Researcher: The surface in question on horse seminal plasma protein HSP-1 combines aromatic side chains with loops bearing hydrophobic residues and arginines. The binder is an antibody Fv.

Target: DLQTTGADHSATVNPDQQLIMTKHSATVTPENKCVFPFNYRGYRYYDCTRTDSFYRWCSLTGTYSGSWKYCAATDYAKCAFPFVYRGQTYDRCTTDGSLFRISWCSVTPNYDHHGAWKYC

Starting design: VH: EVQLVQSGAEVKKPGSSVKVSCKASGGTFSNSVISWVRQAPGQGLEWMGVIFLLLDSTNYAQKFQGRVTITADESTSTAYMELSSLRSEDTAVYYCARSHLTGKDGPSWGQGTLVTVSS VL: NFMLTQPHSVSESPGKTVTISCTRSSGSIISGNVQWYQQRPGSAPTTVIYEYDERPSGVPDRFSGSIDSSSNSASLTISGLKTEDEADYYCQSVDGSSRVMVFGGGTKLTVL

Here is the predicted structure of the unmutated complex.
């Protein structure tokens, strides 16, 4: 499935119209929020992905059905503290288990179960 | 658990390029850290480079800078290593290794791909 | 970058204990993680120790890892040697700041 939908599908804003009403009508109101986890083409995602895309995106539903957005900085999954890694509880980012010693955290409470993580 | 399956052996002429694939199954591919390591006949393991999928970044060993390109395709869960301007001393088995955040198992390795460079 | 130095070969009898060293040439051994890989002839490497002293599932507890900061080295110790332990062993570490991986030269273990 391609994430190549035409970019011009947000509301079209005429810059000279009644700004207040046109702005509210044209402005996509705030509930375009990423849903994590989401399922897409047989895989489950716990954060924004570049699958089938040049830029990172997320589904707006738990099972992808055509509703998506490109991720802004605030859309990425956040660390879930506390989290469990190798049976140990962490309340902050760690380099444990990181081959290149890069600090990371789980984005779910149980890394051992879900394997979902991000760099800090 | 992640399993890594590499493409088959190749015979190449000097000056050409080779692109070896490494398909991952199991686990989440999009946060993978994939290294490429080669081993010439009778020799030790030699690191070539790494891709950090989550960071959209690569890093290459100095020896291969300019000749190696490591890429990945998240839609097929496949990493690639392309080595250009091949010489006879590039004859080796090429391995991918997933340097995933290690739970109880540490890095996992593909089965290896023999690339033979001969005139 | 740094080098990791291993003895070229070691040998020991079945049932005995062998220690393979891995000495880091610059920077501290504790600043980069250390893994140990076993490679039998004709096979891909497999991990026997990661993060200095952690053992993957399925690796017997007679394999152990350690570090010695004073000699700037890591060691793989294999007790109760079996003939199936005959293999090449590589240590591996990283320079985290430059994101470079370094392998030791490898040690051929012969079990006589």
């Amino acid at each position: 499935d391609l994430q190549t939908t035409g970019a011009d599908h947000s509301a079209t804003v005429n810059p000279d119209q009644q700004l207040i009403m046109t702005k509210h009508s044209a402005t996509v109101t705030p509930e375009n929020k990423c849903v994590f986890p989401f399922n897409y083409r047989g895989y489950r995602y716990y954060d924004c992905t570049r699958t089938d895309s040049f830029y990172r995106w997320c589904s707006l539903t738990g099972t992808y059905s055509g509703s998506w957005k490109y991720c802004a900085a605030t859309d990425y999954a956040k660390c879930a503290f506390p989290f469990v890694y190798r049976g140990q509880t962490y309340d902050r980012c760690t380099t444990d288990g990181s081959l290149f010693r890069i600090s990371w955290c789980s984005v779910t409470p149980n890394y051992d179960h879900h394997g979902a993580w991000k760099y800090c | 658990e992640v399993q890594l399956v590499q493409s088959g052996a190749e015979v190449k002429k000097p000056g050409s390029s080779v692109k070896v694939s490494c398909k991952a199954s199991g686990g989440t591919f999009s946060n993978s850290v994939i290294s490429w390591v080669r081993q010439a006949p009778g020799q030790g393991l030699e690191w070539m480079g790494v891709i950090f999928l989550l960071l959209d970044s690569t890093n290459y060993a100095q020896k291969f800078q300019g000749r190696v390109t490591i890429t990945a395709d998240e839609s097929t869960s496949t990493a690639y290593m392309e080595l250009s301007s091949l010489r006879s001393e590039d004859t080796a088995v090429y391995y991918c290794a997933r340097s995933h955040l290690t739970g109880k198992d540490g890095p996992s390795w593909g089965q290896g791909t023999l690339v033979t460079v001969s005139s | 970058n740094f080098m990791l130095t291993q003895p070229h070969s070691v040998s020991e009898s079945p049932g005995k204990t062998v220690t393979i060293s891995c000495t880091r040439s610059s920077g501290s051994i504790i600043s980069g993680n250390v893994q140990w890989y076993q490679q039998r002839p004709g096979s891909a490497p497999t991990t026997v120790i990661y993060e200095y002293d952690e053992r993957p599932s399925g690796v017997p507890d007679r394999f152990s890892g350690s570090i010695d900061s004073s000699s700037n080295s890591a060691s793989l110790t294999i007790s109760g040697l079996k003939t199936e332990d005959e293999a090449d062993y590589y240590c591996q570490s990283v320079d985290g700041s430059s994101r470079v991986m370094v392998f030791g030269g490898g040690t051929k273990l012969t079990v006589l």

Modeller: All structures and binding effects here are computed, not measured, and may be mistaken. Numbering is sequential along each chain. Binder residues carry VH or VL; the rest are the target's. Each trial builds on the reference, the best design so far.

Researcher: Would dropping VH Ser99→Met + VL Tyr52→Trp + VL Val100→Ile mean missing a better binder?

Modeller: Probably not; predicted binding seems to decline. The swaps enlarge side chains in CDR-H3, L2 and L3, but neither design docks convincingly, so contacts offer no explanation. The start remains the reference.

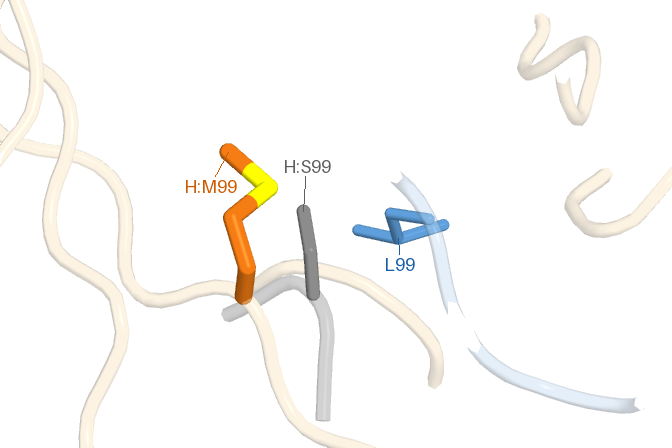
VH Ser99→Met near target Leu99, with the old side chain gray, the new orange and the target blue. These views use one predicted model apiece and draw its polar contacts as dashes; a bond that most other predictions lack is treated as absent in the text.

Researcher: Does VH Asn31→Asp + VL Ile30→Gly + VL Gly96→Ala compromise recognition?

Modeller: No, predicted recognition improves greatly, making this the reference. A credible pose emerges, with VH Asp31 in CDR-H1 hydrogen-bonding to Trp117 and resting against it. VL Ala96 in CDR-L3 meets Arg101, which VL Gly30 in CDR-L1 grazes. A carboxylate suits tryptophan's ring NH, though no swap can take sole credit.

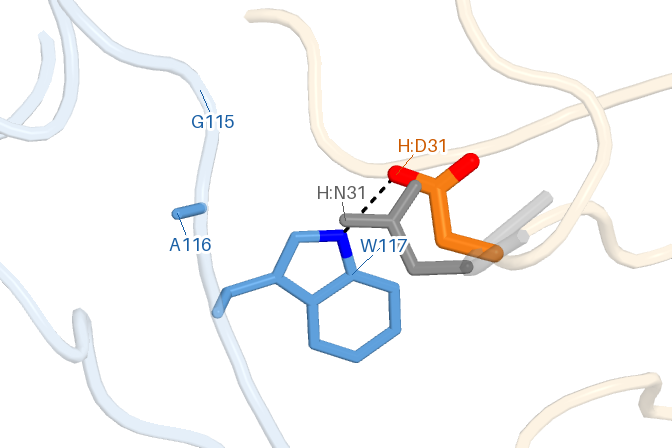
VH Asn31→Asp beside target Gly115, Ala116 and Trp117.

Researcher: Would VH Thr28→Ile + VH Val33→Ser + VH Leu101→His change binding?

Modeller: Yes, it is predicted to weaken. In CDR-H1, VH Ile28 gains Tyr43 and Tyr45, but VH Ser33 largely loses valine's packing against Phe100. In CDR-H3, VH His101 keeps leucine's aromatic partners, Trp104, Tyr111 and Trp117. Thinner hydrophobic cover and a lost salt bridge from VH Asp56 to Arg56 may explain the decline.

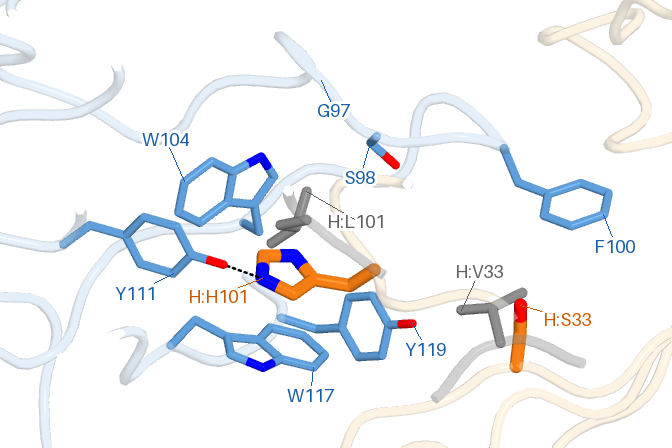
VH Leu101→His + VH Val33→Ser among target Phe100, Trp104, Tyr111 and Trp117.

Researcher: Is VH Ser35→Val + VL Asn33→Gln + VL Tyr52→Gln an improvement or a regression?

Modeller: A large predicted regression, with no reliable pose. In the reference, VH Ser35 only brushes Phe100, while VL Asn33 and VL Tyr52 hydrogen-bond to Arg101. Glutamine is polar too, but its different reach may spoil those bonds.

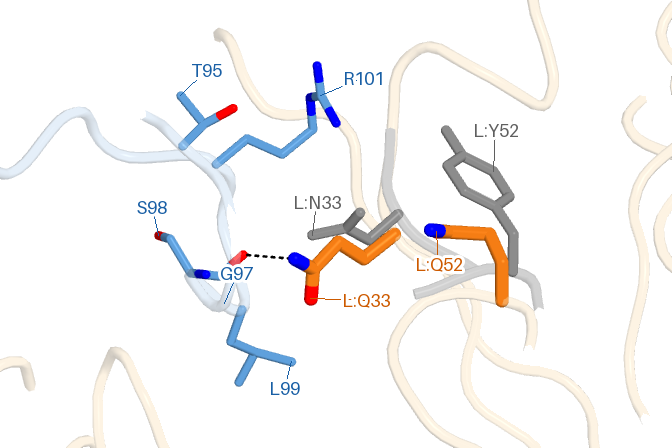
VL Asn33→Gln + VL Tyr52→Gln near target Ser98 and Arg101.

Researcher: Would I miss a better binder by skipping VH Val33→Thr + VH Leu101→His + VH Gly103→Leu?

Modeller: No, modelled binding is about the same, so the reference stays. VH Thr33, branched like valine, retains Phe100. VH His101 lies against Trp104 and Trp117, while VH Leu103 finds no lasting partner. New contacts, including VH Leu55 with Ile102, may offset lost salt bridges to Arg50 and Arg56.

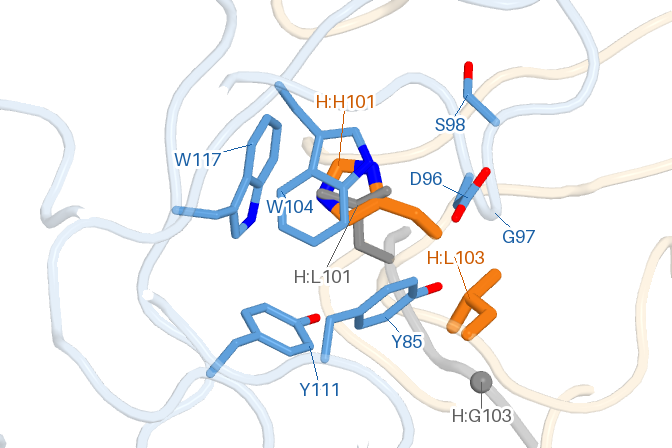
VH Leu101→His + VH Gly103→Leu around target Tyr85, Gly97 and Trp104.

Researcher: Does VH Asp31→Asn + VH Leu54→Phe + VH Leu101→Ala impair recognition?

Modeller: No, predicted recognition is unaffected, and the reference stands. VH Asn31 still engages Trp117. VH Ala101 gives up leucine's packing but makes backbone hydrogen bonds, and VH Phe54 in CDR-H2 trades Trp117 and Tyr119 for Asp47, Arg56 and Tyr76. VH Val33 and VH Phe52 pick up those rings, perhaps compensating.

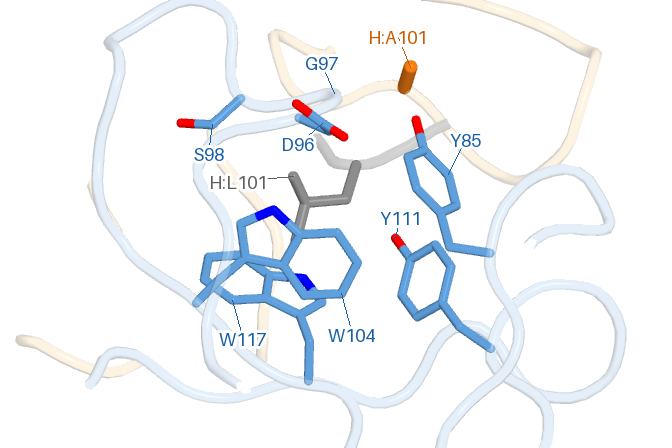
VH Leu101→Ala beside target Gly97, Trp104 and Tyr111.

Researcher: Would the Fv bind differently with VH Leu101→His + VL Asn33→Tyr + VL Glu54→Lys?

Modeller: Yes, more strongly by prediction, and this becomes the reference. VL Tyr33 replaces asparagine's hydrogen bonds to Ser98 and Arg101 with bonding to the Gly97 backbone, and lies across all three residues. That broad ring contact plausibly helps, although it isn't isolated. VH His101 retains Trp104 and Trp117, while VL Lys54 in CDR-L2 puts a potentially repulsive charge near Arg86.

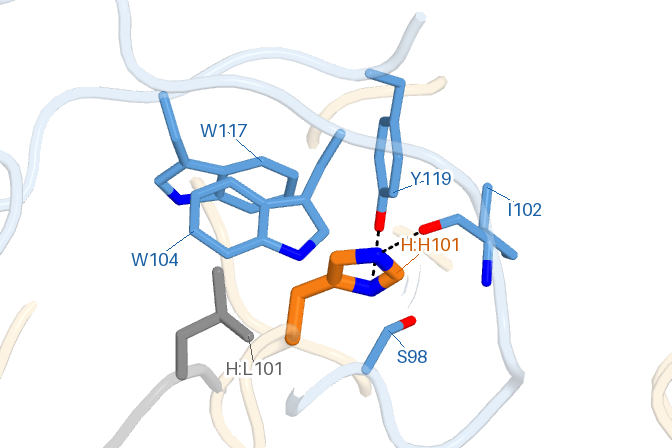
VH Leu101→His near target Trp104 and Trp117, with the old binder overlaid on the new pose.

Researcher: Is VH His101→Ala + VL Tyr33→Asn + VL Val94→Ala a step forward or back?

Modeller: Back, in predicted binding. VH Ala101 loses Trp104, VL Asn33 bonds to the Ser98 backbone without tyrosine's packing, and VL Ala94 in CDR-L3 keeps Phe100 but releases Leu99. Each side chain shrinks, probably leaving the interface less well filled.

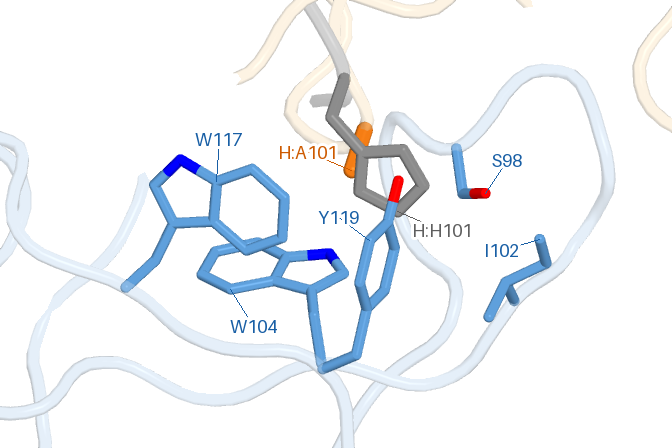
VH His101→Ala among target Ser98, Trp104 and Trp117.

Researcher: I'm tempted to drop VH Asp31→Phe + VH Leu55→Val + VL Tyr33→Ser. Would I lose a better binder?

Modeller: No, drop it; computed binding declines. VH Phe31 touches Trp117 but lacks aspartate's hydrogen bond. VL Ser33 bonds to the Leu99 backbone, forfeiting the ring's coverage. These losses seem likelier causes than VH Val55, which still meets Tyr119.

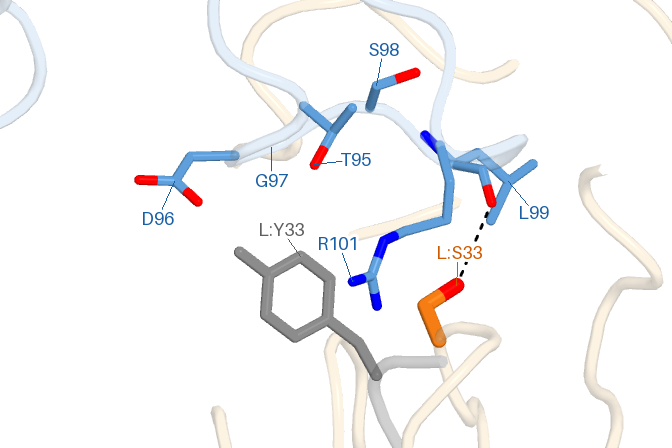
VL Tyr33→Ser beside target Gly97, Leu99 and Arg101.

Researcher: Does VH Val33→Arg + VH Phe52→Tyr + VL Arg99→Ser compromise recognition?

Modeller: Yes, severely in the prediction, which yields no trustworthy pose. The original side chains together cover Phe100 and Ile102. Bringing a bulky charge and a hydroxyl to that greasy patch, while shortening VL Arg99, plausibly disrupts the fit.

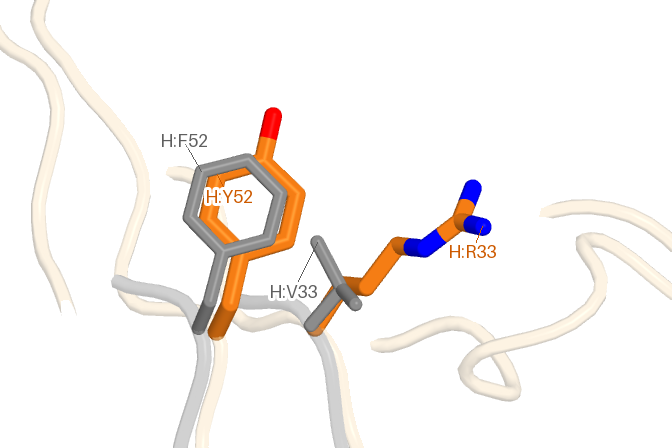
VH Phe52→Tyr + VH Val33→Arg, with the old binder overlaid on the new pose.

Researcher: Would VH Leu54→Gln + VH His101→Met + VL Tyr33→Asp alter binding?

Modeller: Yes, weaker binding is expected. VH Gln54 preserves leucine's contacts, but VH Met101 shifts from Ser98 and Trp104 to Ile102 and Tyr119. VL Asp33 exchanges tyrosine's packing for a salt bridge with Arg101. Charge pairing apparently cannot make up for the combined losses.

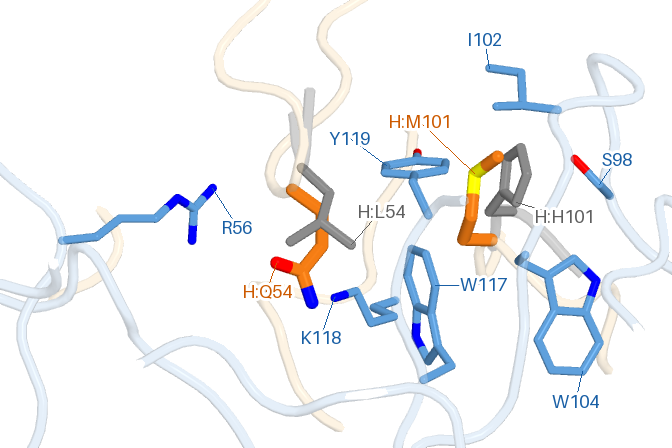
VH His101→Met + VH Leu54→Gln around target Arg56, Trp104 and Tyr119.

Researcher: Is VH His101→Thr + VL Val94→Tyr + VL Arg99→Val an improvement or a regression?

Modeller: A steep predicted regression, leaving the pose uncertain. Tyrosine may crowd the space where VL Val94 meets Leu99 and Phe100. The shorter VH Thr101 and VL Val99 may also fall short of the tryptophans and Ile102, respectively.

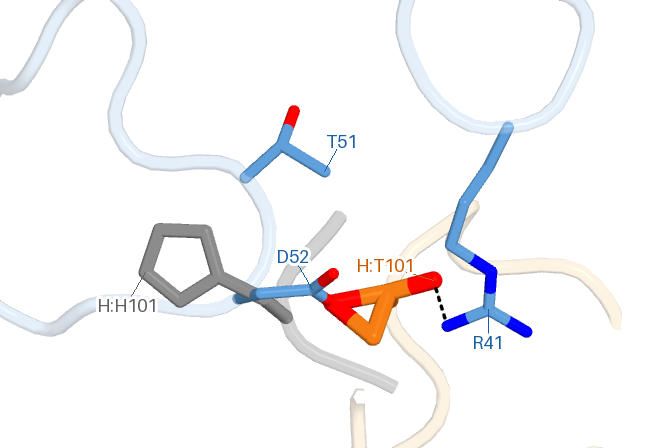
VH His101→Thr with target Arg41, Thr51 and Asp52, the old binder overlaid on the new pose.

Researcher: Would discarding VH Gly103→Ser + VL Tyr33→Gln + VL Met101→Tyr cost me a better binder?

Modeller: No, predicted binding falls. VH Ser103 loses glycine's backbone bond to Gly97. VL Gln33 still bonds to Gly97, but its packing moves to Leu99. VL Tyr101 in CDR-L3 keeps Phe100 while VH Val33 and VH Val50 lose it, suggesting that the bulkier ring disturbs their shared pocket.

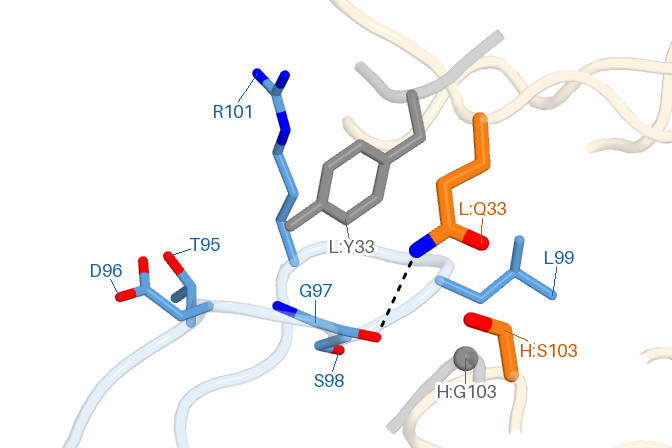
VL Tyr33→Gln + VH Gly103→Ser near target Gly97, Leu99 and Arg101.

Researcher: Does recognition suffer with VH Asp31→Gly + VH Ser99→Ala + VH Gly103→Ser?

Modeller: No, it is predicted to hold level, so the reference stays. VH Ser103 keeps the Gly97 bond this time, and VH Ala99 skims Leu99 as serine does. VH Gly31 nearly lets go of Trp117, perhaps balanced by new contacts with the target's N-terminal Leu2 and Thr4.

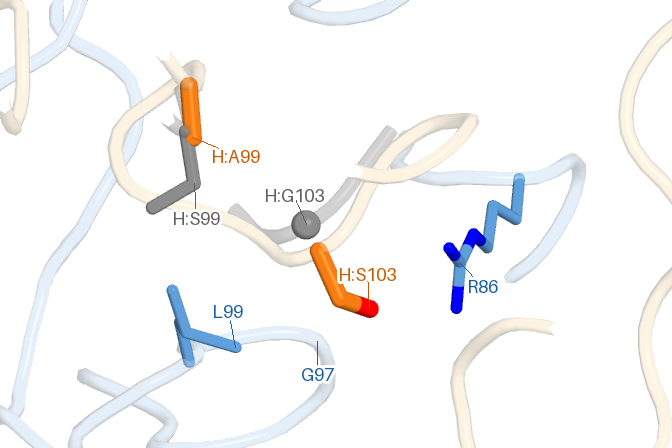
VH Gly103→Ser + VH Ser99→Ala beside target Arg86, Gly97 and Leu99.

Researcher: Would VH Val33→Ser + VH His100→Asp + VH Lys104→Gly bind any differently?

Modeller: Essentially no differently, by prediction, and it isn't carried forward. Both CDR-H3 positions have little or no target contact before or after. VH Ser33 loosens on Phe100, but VH His101 gains Tyr111 and VH Gly103 bonds to Tyr85, possibly evening things out.

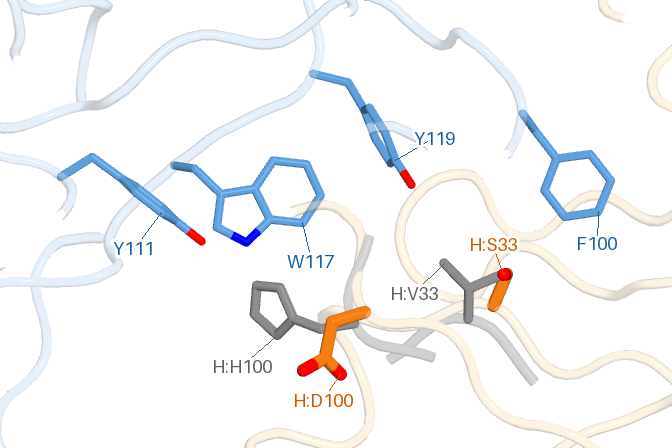
VH Val33→Ser + VH His100→Asp near target Phe100, Tyr111 and Trp117.

Researcher: Is VH Leu54→Tyr + VL Ala96→Glu + VL Arg99→Phe a gain or a loss?

Modeller: A loss in modelled binding. VH Tyr54 adds Lys118 to its partners and VL Phe99 adds Phe100, so extra contact alone isn't enough. VL Glu96 abandons alanine's packing against Arg101 without forming a salt bridge, which may contribute.

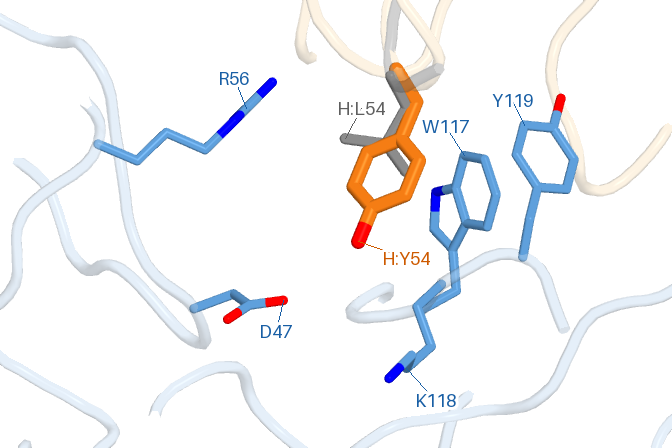
VH Leu54→Tyr beside target Trp117, Lys118 and Tyr119.

Researcher: Would dropping VH Ser57→Thr + VH Ser99→Ala + VH His100→Asp mean missing a better binder?

Modeller: Yes, keep it as the reference; predicted binding is slightly better. VH Thr57 in CDR-H2 stays off the target, VH Ala99 grazes Leu99, and VH Asp100 brushes Gly97 instead of Tyr111 and Trp117. The benefit may be indirect: VH His101 gains Tyr111, VH Thr102 gains Trp117, and the VL Ser31 backbone bonds to Arg101, although VL Tyr33 leaves that arginine.

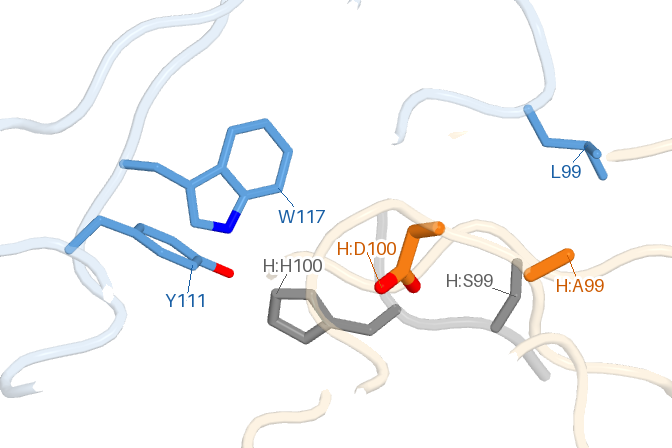
VH His100→Asp + VH Ser99→Ala near target Leu99, Tyr111 and Trp117.

Researcher: Does VH Leu54→Val + VH His101→Ile + VL Glu51→Asp compromise recognition?

Modeller: Yes, predicted recognition drops sharply, with no dependable pose. In the reference, VH Leu54 reaches Trp117 and Tyr119, and VL Glu51 in CDR-L2 forms a salt bridge with Arg86. Shorter replacements may miss those partners, and branched isoleucine may fit poorly where flat histidine sits among aromatic rings.

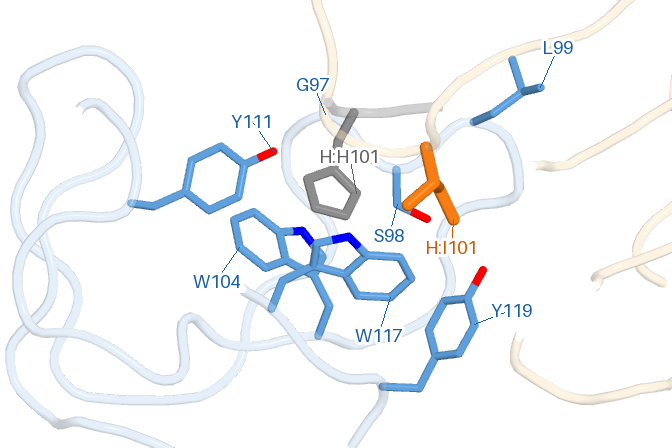
VH His101→Ile among target Trp104, Tyr111 and Trp117.

Researcher: Would VH Asp31→Asn + VL Tyr33→Asn + VL Lys54→Glu change binding?

Modeller: Yes, it is predicted to be far weaker, and docking becomes uncertain. VL Glu54 ought to suit Arg86 better than lysine, yet the combination fails. Losing VL Tyr33's spread over Gly97, Ser98 and Leu99 is a plausible cause, since VH Asn31 can engage Trp117 in another setting, but the swaps aren't separated.

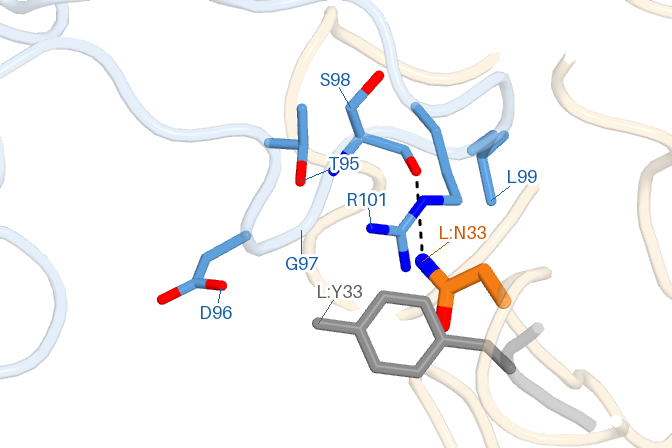
VL Tyr33→Asn beside target Gly97, Ser98 and Leu99.

Researcher: Which design comes out best?

Modeller: The one carrying VH Asn31→Asp + VH Ser57→Thr + VH Ser99→Ala + VH His100→Asp + VH Leu101→His + VL Ile30→Gly + VL Asn33→Tyr + VL Glu54→Lys + VL Gly96→Ala. It is predicted to bind far better than the start, with moderate confidence in its interface.

Final design: VH: EVQLVQSGAEVKKPGSSVKVSCKASGGTFSDSVISWVRQAPGQGLEWMGVIFLLLDTTNYAQKFQGRVTITADESTSTAYMELSSLRSEDTAVYYCARADHTGKDGPSWGQGTLVTVSS VL: NFMLTQPHSVSESPGKTVTISCTRSSGSIGSGYVQWYQQRPGSAPTTVIYEYDKRPSGVPDRFSGSIDSSSNSASLTISGLKTEDEADYYCQSVDASSRVMVFGGGTKLTVL

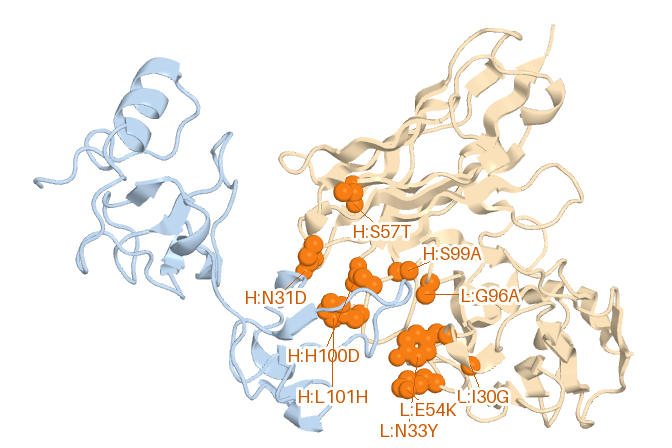
The final complex, with the target pale blue, the binder pale orange and side chains that differ from the start as orange spheres.

Researcher: What does this target want from a binder?

Modeller: The predictions favor snug nonpolar cover of Leu99, Phe100 and Ile102, supplied by VH Val33, VH Val50, VH Phe52, VL Val94 and VL Met101, with VL Arg99 alongside. They favor tyrosine at VL position 33, along the Gly97 loop; every trial replacing it fares worse.

On the aromatic patch, VH His101 nestles among Tyr85, Trp104, Tyr111 and Trp117, though histidine is no guarantee of improvement. VH Asp31 offers Trp117 a hydrogen-bond partner, and VH Leu54 and VH Leu55 cover Tyr119. Among the arginines, Arg86 pairs with acidic VL Glu51, while Arg101 takes small VL Ala96 and hydrogen bonds with VL Tyr52 and the VL Ser31 backbone.

Because the swaps come in groups, these preferences are inferences. The predictions argue against crowding Phe100 or adding charge beside it, shortening several contact residues together, and trading ring packing for a hoped-for salt bridge.